# Editing a minibinder against minor tail protein gp31

The target is minor tail protein gp31 C-terminal domain-containing protein, possibly just one domain of it.

Target sequence: MADLLVGYDPAQPAGSRFSPEVRAEIAEVAPDNIENGSVTTAKLANDAVTGDKLAPGAVGSAEIAQNGVASTNLASDAVTTTKLADDAVTAAKAGLGVPTAHDASGNPISIDFVPITAAAYGAISSPDPNTIYLISDT

Starting binder sequence: SGNWSIDPVMPEENMNIPYVIDLKTFEEILQSAIDEAENVLGLDTATAIVPAINEDGEEVELTWELEKQ

The two are predicted to dock like this:
């Protein structure tokens, strides 16, 4: 077998002791791709994946377990009106807070429900029509 | 019970006037009606009568229709 001459010079700094030809071959045959699934949990240190490492949209619903977002994960005001789809808050989730109203013929009508203290209600000189005032402090 | 809708049945002649309801009484009456319907009778609907004060200061009763969603 005819072997290629391997240049090694221990007088050179670390990283430069092999010839340029040997360094090029090492770079050519060294794996430079990461196979799907090869980055396992054990290969990731705690805190290895920071927010900067996640592209926009990287975390979708499939990546968040059921109950994966606790109340402590949500800052004050994190869930705004525009974040909620129509009908996202059902009567079951709001308790008594999502009323509908109808006239005696069954037609939908608009009714306002206003929680208010007795003192604040008494200060209203002209209470609004189509309003049910819910006195909260009696 | 967290899966019930509530629906006031508004009288035709008084539909467009303000009403005043005690919030605690409202909650207690509706919850009692829901508990009776769901846990005693096994029903998906209920009716509750809630006292209110109309614009003239008169005590009236408003009917509320409740439906399990």
């Amino acid at each position: 077998m005819a072997d290629l001459l391997v240049g090694y010079d221990p007088a050179q700094p670390a990283g430069s002791r092999f010839s340029p030809e040997v360094r090029a071959e090492i770079a050519e045959v060294a794996p430079d791709n990461i196979e799907n699934g090869s980055v396992t949990t054990a290969k990731l240190a705690n805190d290895a994946v920071t927010g900067d490492k996640l592209a926009p949209g990287a975390v979708g619903s499939a990546e968040i377990a059921q109950n994966g977002v606790a109340s402590t994960n949500l800052a004050s005001d994190a869930v705004t009106t525009t974040k909620l789809a129509d009908d996202a808050v059902t009567a079951a989730k709001a308790g008594l807070g999502v009323p509908t109203a109808h006239d005696a013929s069954g037609n939908p009508i608009s009714i306002d429900f206003v929680p208010i203290t007795a003192a604040a209600y008494g200060a209203i000189s002209s209470p609004d029509p189509n309003t049910i005032y819910l006195i909260s402090d009696t | 019970s967290g899966n019930w809708s509530i629906d006031p049945v508004m009288p035709e002649e008084n539909m467009n006037i303000p009403y005043v309801i005690d919030l605690k009484t409202f909650e207690e009456i509706l919850q009692s009606a829901i508990d009776e319907a769901e846990n005693v009778l096994g029903l998906d609907t209920a009716t509750a009568i809630v006292p209110a004060i109309n614009e003239d200061g008169e005590e009236v009763e408003l009917t509320w229709e409740l439906e399990k969603q």

Every structure and outcome here is a computational model's view of the interface, and none was measured in a laboratory.

## 1. Y19L

The edit Y19L makes predicted binding much stronger, and this design becomes the baseline. Position 19 lies in the binder's second strand, whose backbone hydrogen-bonds with target T131 and Y133. Leucine keeps that pairing and adds contact with target I132. A compact aliphatic side chain probably fits against this isoleucine better than tyrosine's long, polar-tipped ring.

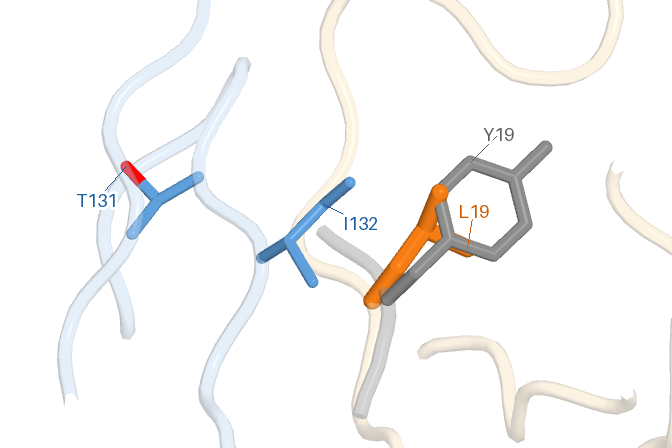
Y19L beside target T131 and I132, with the old side chain gray, the new one orange and target residues blue. Each close-up shows one of several predicted models, with close polar atoms joined by dashes; the text follows the consensus of the predictions, so the two can differ.

## 2. W64F

With W64F, in the binder's fourth strand, predicted affinity is about the same, so the baseline stands. Tryptophan rests against target F113 and I132, while the smaller phenylalanine reaches only F113. Elsewhere, binder F26 gains contact with target L134, which may offset the loss.

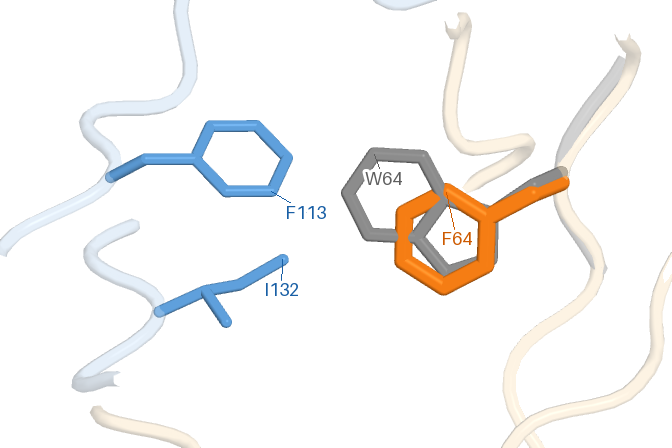
W64F with target F113 and I132.

## 3. I17S

The loop edit I17S lowers predicted affinity and is dropped. The backbone of I17 hydrogen-bonds with that of target N130, whereas serine only grazes target P129, N130 and T131. Binder M15 also loses contact with target I109, suggesting that the edit changes how the surrounding loop sits.

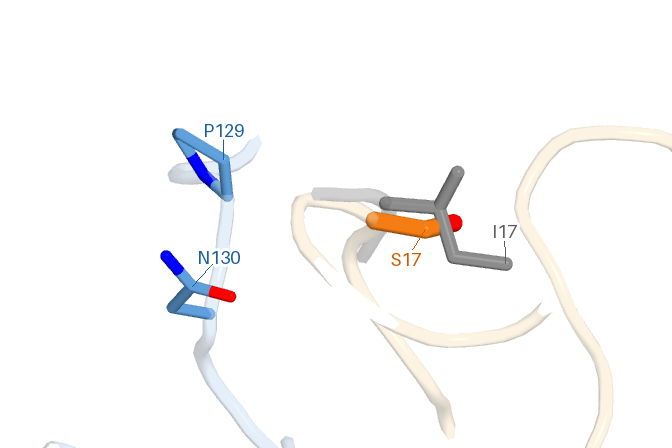
I17S near target P129 and N130.

## 4. D7Y and W64F

A design combining D7Y and W64F is less likely to bind, by the model, and neither edit is kept. In the binder's first strand, D7 hydrogen-bonds to target T100 and H102. Tyrosine touches both but loses the bonds, and F64 again gives up target I132. Since W64F alone changes little, the loss of aspartate's polar contacts is the likelier cause.

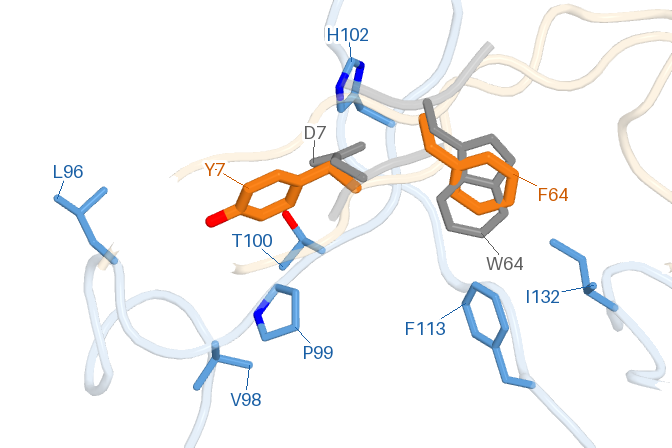
D7Y and W64F with target residues including T100, H102, F113 and I132.

## 5. I17L

After I17L, predicted binding is much weaker, and the baseline keeps isoleucine. Leucine lies against target I111 and N130 but lacks the backbone bond to N130. Binder N16 loses its own hydrogen bonds to N130, and binder M15 leaves target I109. The new hydrophobic contact apparently cannot make up for the loop's lost attachments.

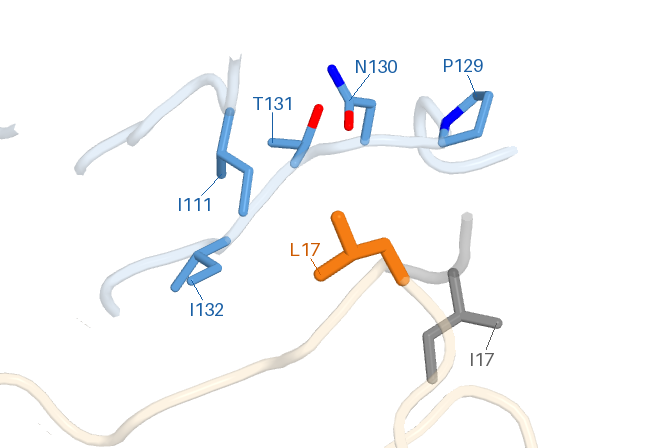
I17L among target I111, P129, N130, T131 and I132.

## 6. P18E

Predicted affinity is far lower with P18E, which is discarded. Just before the binder's second strand, P18 nestles against target P127 and Y133. With glutamate the model cannot place the binder reliably, so the new contacts are unknown. Plausibly, a flexible, charged side chain is a poor substitute for a ring that both stiffens the loop and covers nonpolar surface.

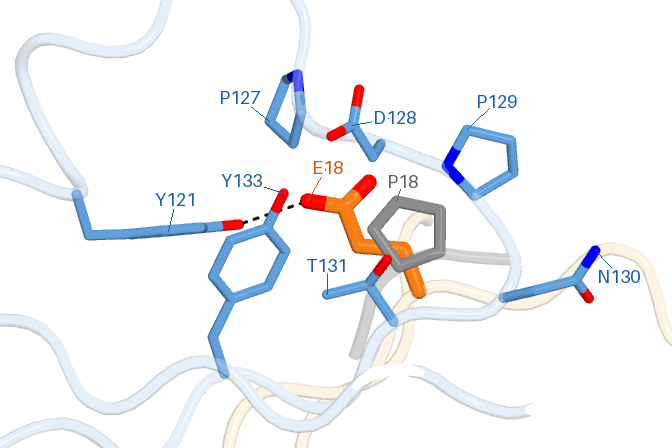
P18E with target residues including Y121, P127 and Y133.

## 7. F26A

F26A, in the binder's first helix, weakens predicted binding and is not retained. Phenylalanine only brushes target L134, and alanine only brushes target L96, so direct contacts explain little. However, binder D7 loses its hydrogen bonds to target H102 and its contact with target A101. The ring may help hold the binder in a shape that positions the first strand.

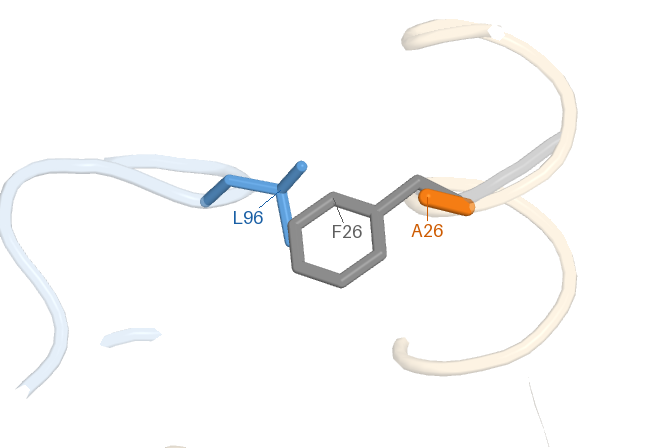
F26A near target L96, with the old binder laid onto the new pose.

## 8. P8L and N16G

Together, P8L and N16G raise predicted affinity, giving a new baseline. In the first strand, L8 keeps contact with target A101, loses target F113, and extends its backbone pairing from target H102 to T100 as well. Unlike proline, leucine has a backbone NH to donate, which suits strand pairing.

In the loop, G16 retains a backbone bond to target N130, although the asparagine side-chain bond and binder I17's backbone bond to N130 disappear. Better strand pairing is a plausible explanation, but neither edit is tested alone.

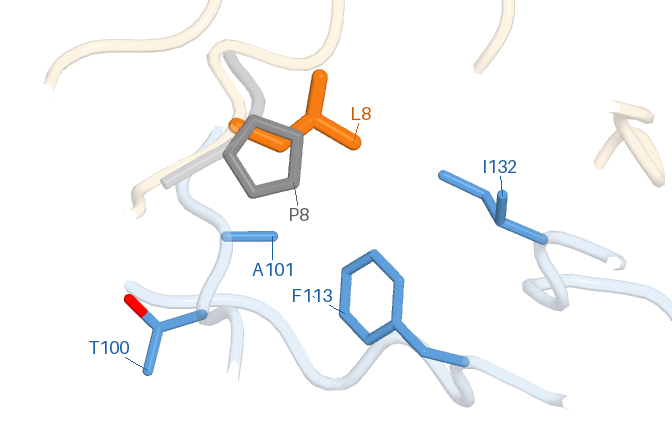
P8L with target T100, A101, F113 and I132.

## 9. I17L and L23A

Pairing I17L with L23A leaves predicted binding essentially unchanged, and the baseline stays. In the first helix, A23 loses target S136 but keeps contact with target L134 and the backbone bond to target I135. Either residue at position 17 only skims the target. I17L may be less costly than in design 5 because the loop now contains G16, though the other differences prevent a clean comparison.

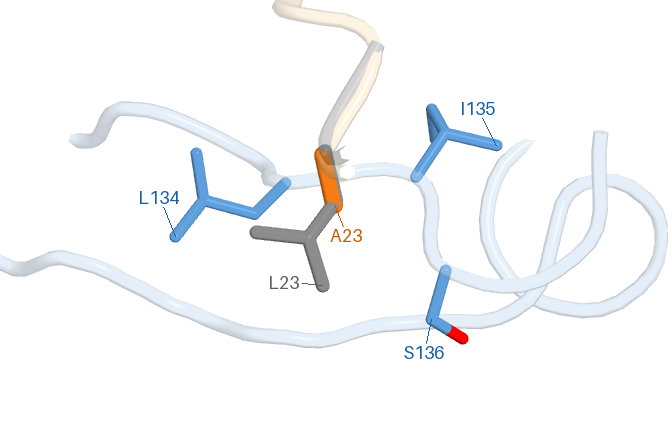
L23A beside target L134, I135 and S136.

## 10. I6T

With I6T, the design is about as likely to bind, by the model, and is not adopted. This first-strand position keeps its backbone bonds to target T100 and its contact with target L96, but loses target P99. Binder L30 now meets L96 too. The preserved backbone pairing may matter more than the side chain's reach.

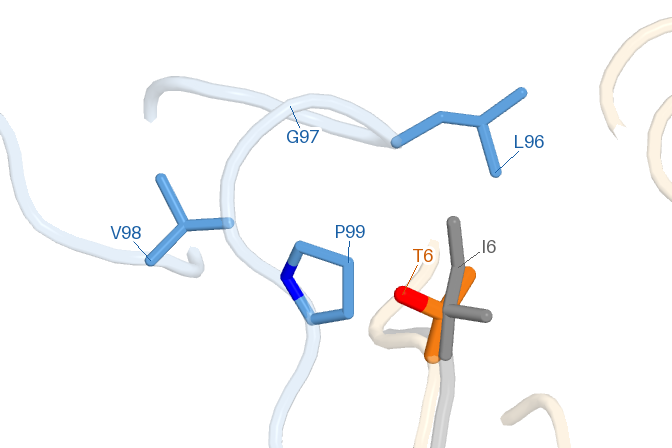
I6T alongside target L96, G97, V98 and P99.

## 11. I17Q

Predicted binding is stronger with I17Q, which joins the baseline. Glutamine, like isoleucine, makes only glancing contact with target N130 and T131, so its own contacts do not explain the gain. Elsewhere, binder N3 now touches target A92 and hydrogen-bonds to its backbone, while binder G16's bond to target N130 becomes a backbone pairing. The benefit may be indirect.

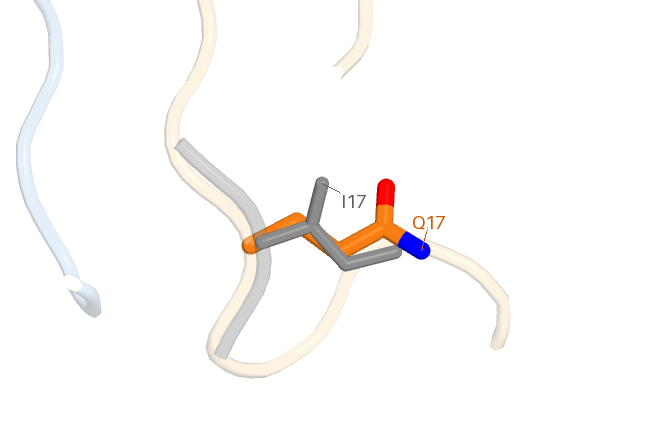
I17Q, with no target residue close enough to be drawn.

## 12. E12M

The loop edit E12M gives lower predicted affinity and is set aside. Neither side chain has a lasting contact with the target. Binder G16 gains a hydrogen bond to target N130, while binder N3 stops resting against target A92. The cause is unclear, although an exposed position generally suits charged glutamate better than hydrophobic methionine.

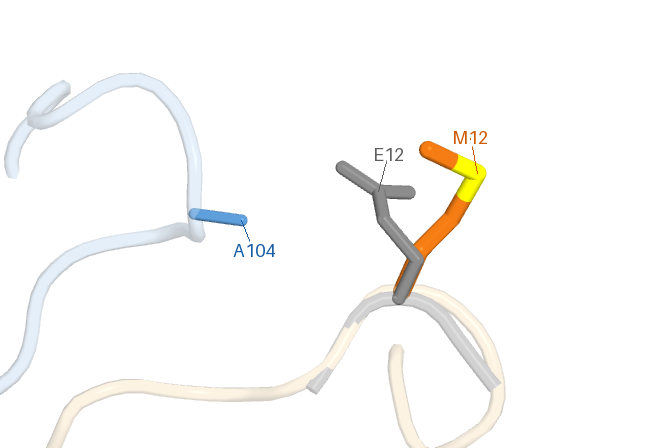
E12M near target A104.

## 13. M10A and Q17K

M10A with Q17K makes the design less likely to bind, by the model, so both loop edits are dropped. M10 covers target I109 and I111. Alanine keeps the backbone bond to target H102 but trades those isoleucines for target D103, while K17 stays at the margin. Binder N3 and M15 also lose contacts, although binder E65 gains a hydrogen bond to H102. Uncovering the hydrophobic patch could explain the decline, but the lysine may contribute.

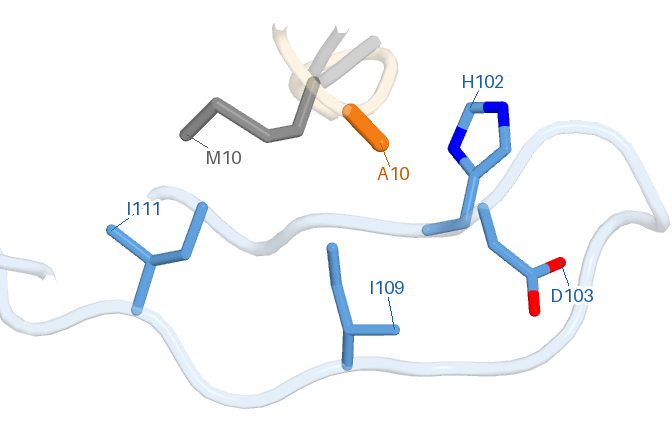
M10A with target H102, D103, I109 and I111.

## 14. I6S

Predicted affinity hardly moves with I6S, and the baseline keeps I6. Serine preserves the backbone pairing with target T100 but gives up target L96 and P99. Binder N3 and V9 also lose target A92 and H102, respectively. These contacts seem dispensable while the strand remains paired.

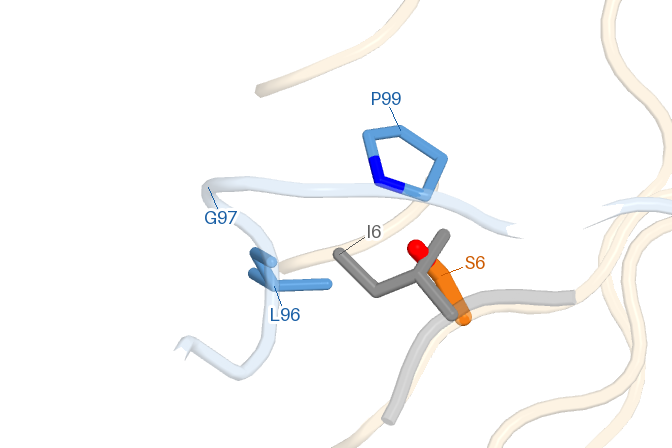
I6S near target L96, G97 and P99.

## 15. I21Y

I21Y, in the second strand, yields similar predicted binding and is not carried forward. Tyrosine lies against target I132 and L134 as isoleucine does, with the same backbone bonds to target Y133 and I135. The site appears to have room for an aromatic ring, although binder M10 loses contact with target I111.

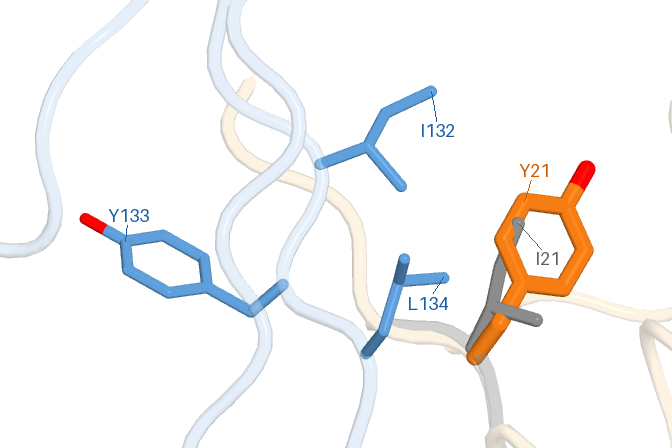
I21Y against target I132, Y133 and L134.

## 16. I6V

The I6V design is about as likely to bind as the baseline, by the model, and does not replace it. Valine, also branched and well suited to strands, maintains contact with target L96 and P99 and pairing with target T100. Binder N3 again lets go of target A92 without evident cost.

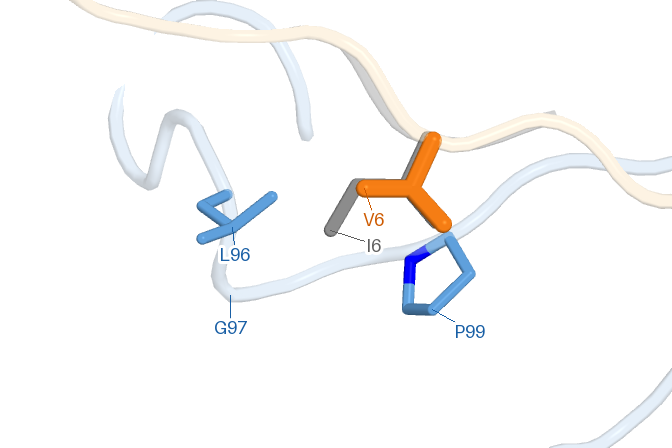
I6V with target L96, G97 and P99.

## 17. L23M

L23M leaves predicted affinity about level, so leucine stays. Methionine retains the contacts with target L134 and S136 and the backbone bond to target I135, and also reaches target P115. That extra contact brings no clear benefit, perhaps because ordering a more flexible side chain has a cost.

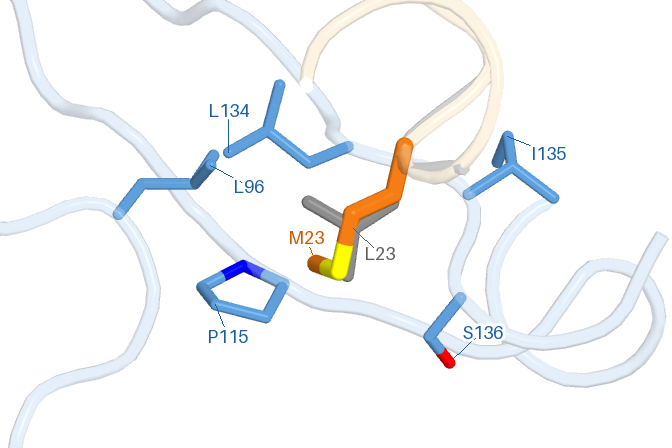
L23M among target L96, P115, L134, I135 and S136.

## 18. I6T

Applied to the baseline that now carries Q17, I6T produces no clear change in predicted binding and is not kept. Threonine loses contact with target L96 and P99, but its backbone still pairs with target T100 and forms a further hydrogen bond to it. As with serine and valine, the backbone seems to be what counts.

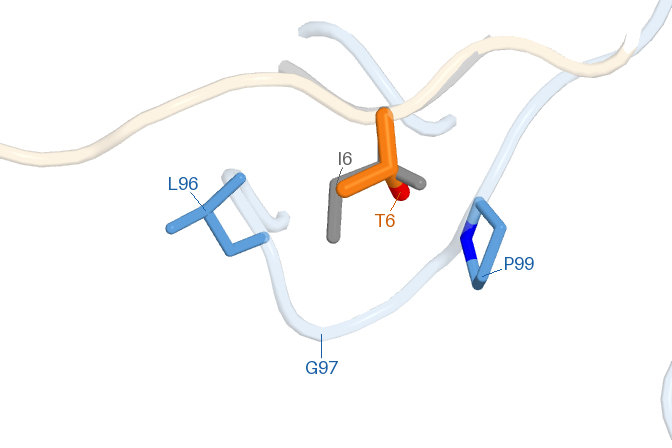
I6T near target L96, G97 and P99.

## 19. G16P

With G16P, predicted binding is weaker, and glycine remains. G16 pairs with the backbone of target N130, whereas proline merely grazes target P129. Binder M15 loses target D103 and I109, although binder P18 gains target Y133. Proline lacks a backbone NH and restricts backbone angles, either of which could disrupt this loop's attachment.

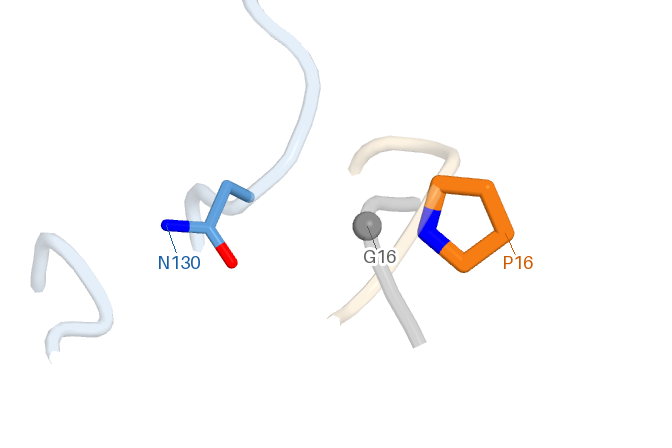
G16P beside target N130.

## What this target wants from a binder

The best design is design 11, which carries P8L, N16G, I17Q and Y19L. Its predicted affinity is far higher than the starting binder's, and its interface is modelled with confidence.

Final binder sequence: SGNWSIDLVMPEENMGQPLVIDLKTFEEILQSAIDEAENVLGLDTATAIVPAINEDGEEVELTWELEKQ

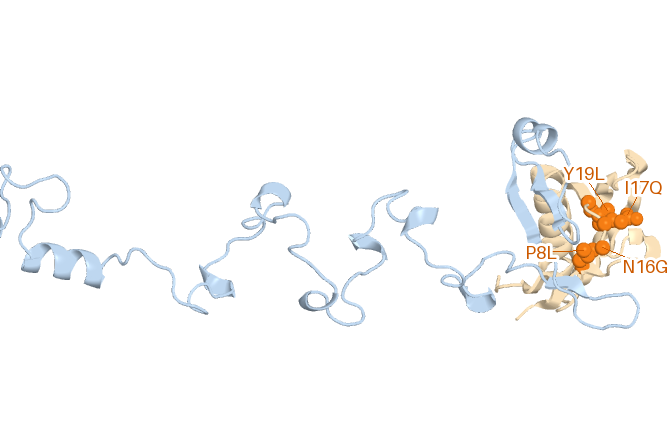
The final complex, with the target pale blue, the binder pale orange and side chains that differ from the start as orange spheres.

The predictions favor backbone pairing along two stretches of the target. Binder positions 6, 8 and 10 pair with target T100 and H102, while positions 19, 21 and 23 pair with target T131, Y133 and I135.

Among binder side chains, the clearest preferences are leucine over tyrosine at 19 and proline over glutamate at 18. F26 is favored too, probably as structural support. Combined edits suggest keeping a hydrogen-bonding aspartate at 7 for target T100 and H102, a long hydrophobic residue at 10 for target I109 and I111, and L8 together with G16. In that setting, polar glutamine is preferred at 17. Binder V20 covers target Y121 and I135 but is untested.

Binder position 6 tolerates small polar or branched side chains, and positions 21, 23 and 64 accept the hydrophobic or aromatic alternatives tried. The predictions argue against proline at 16, methionine at 12, and loop edits that cost position 16 or its neighbors their hold on both target N130 and I109.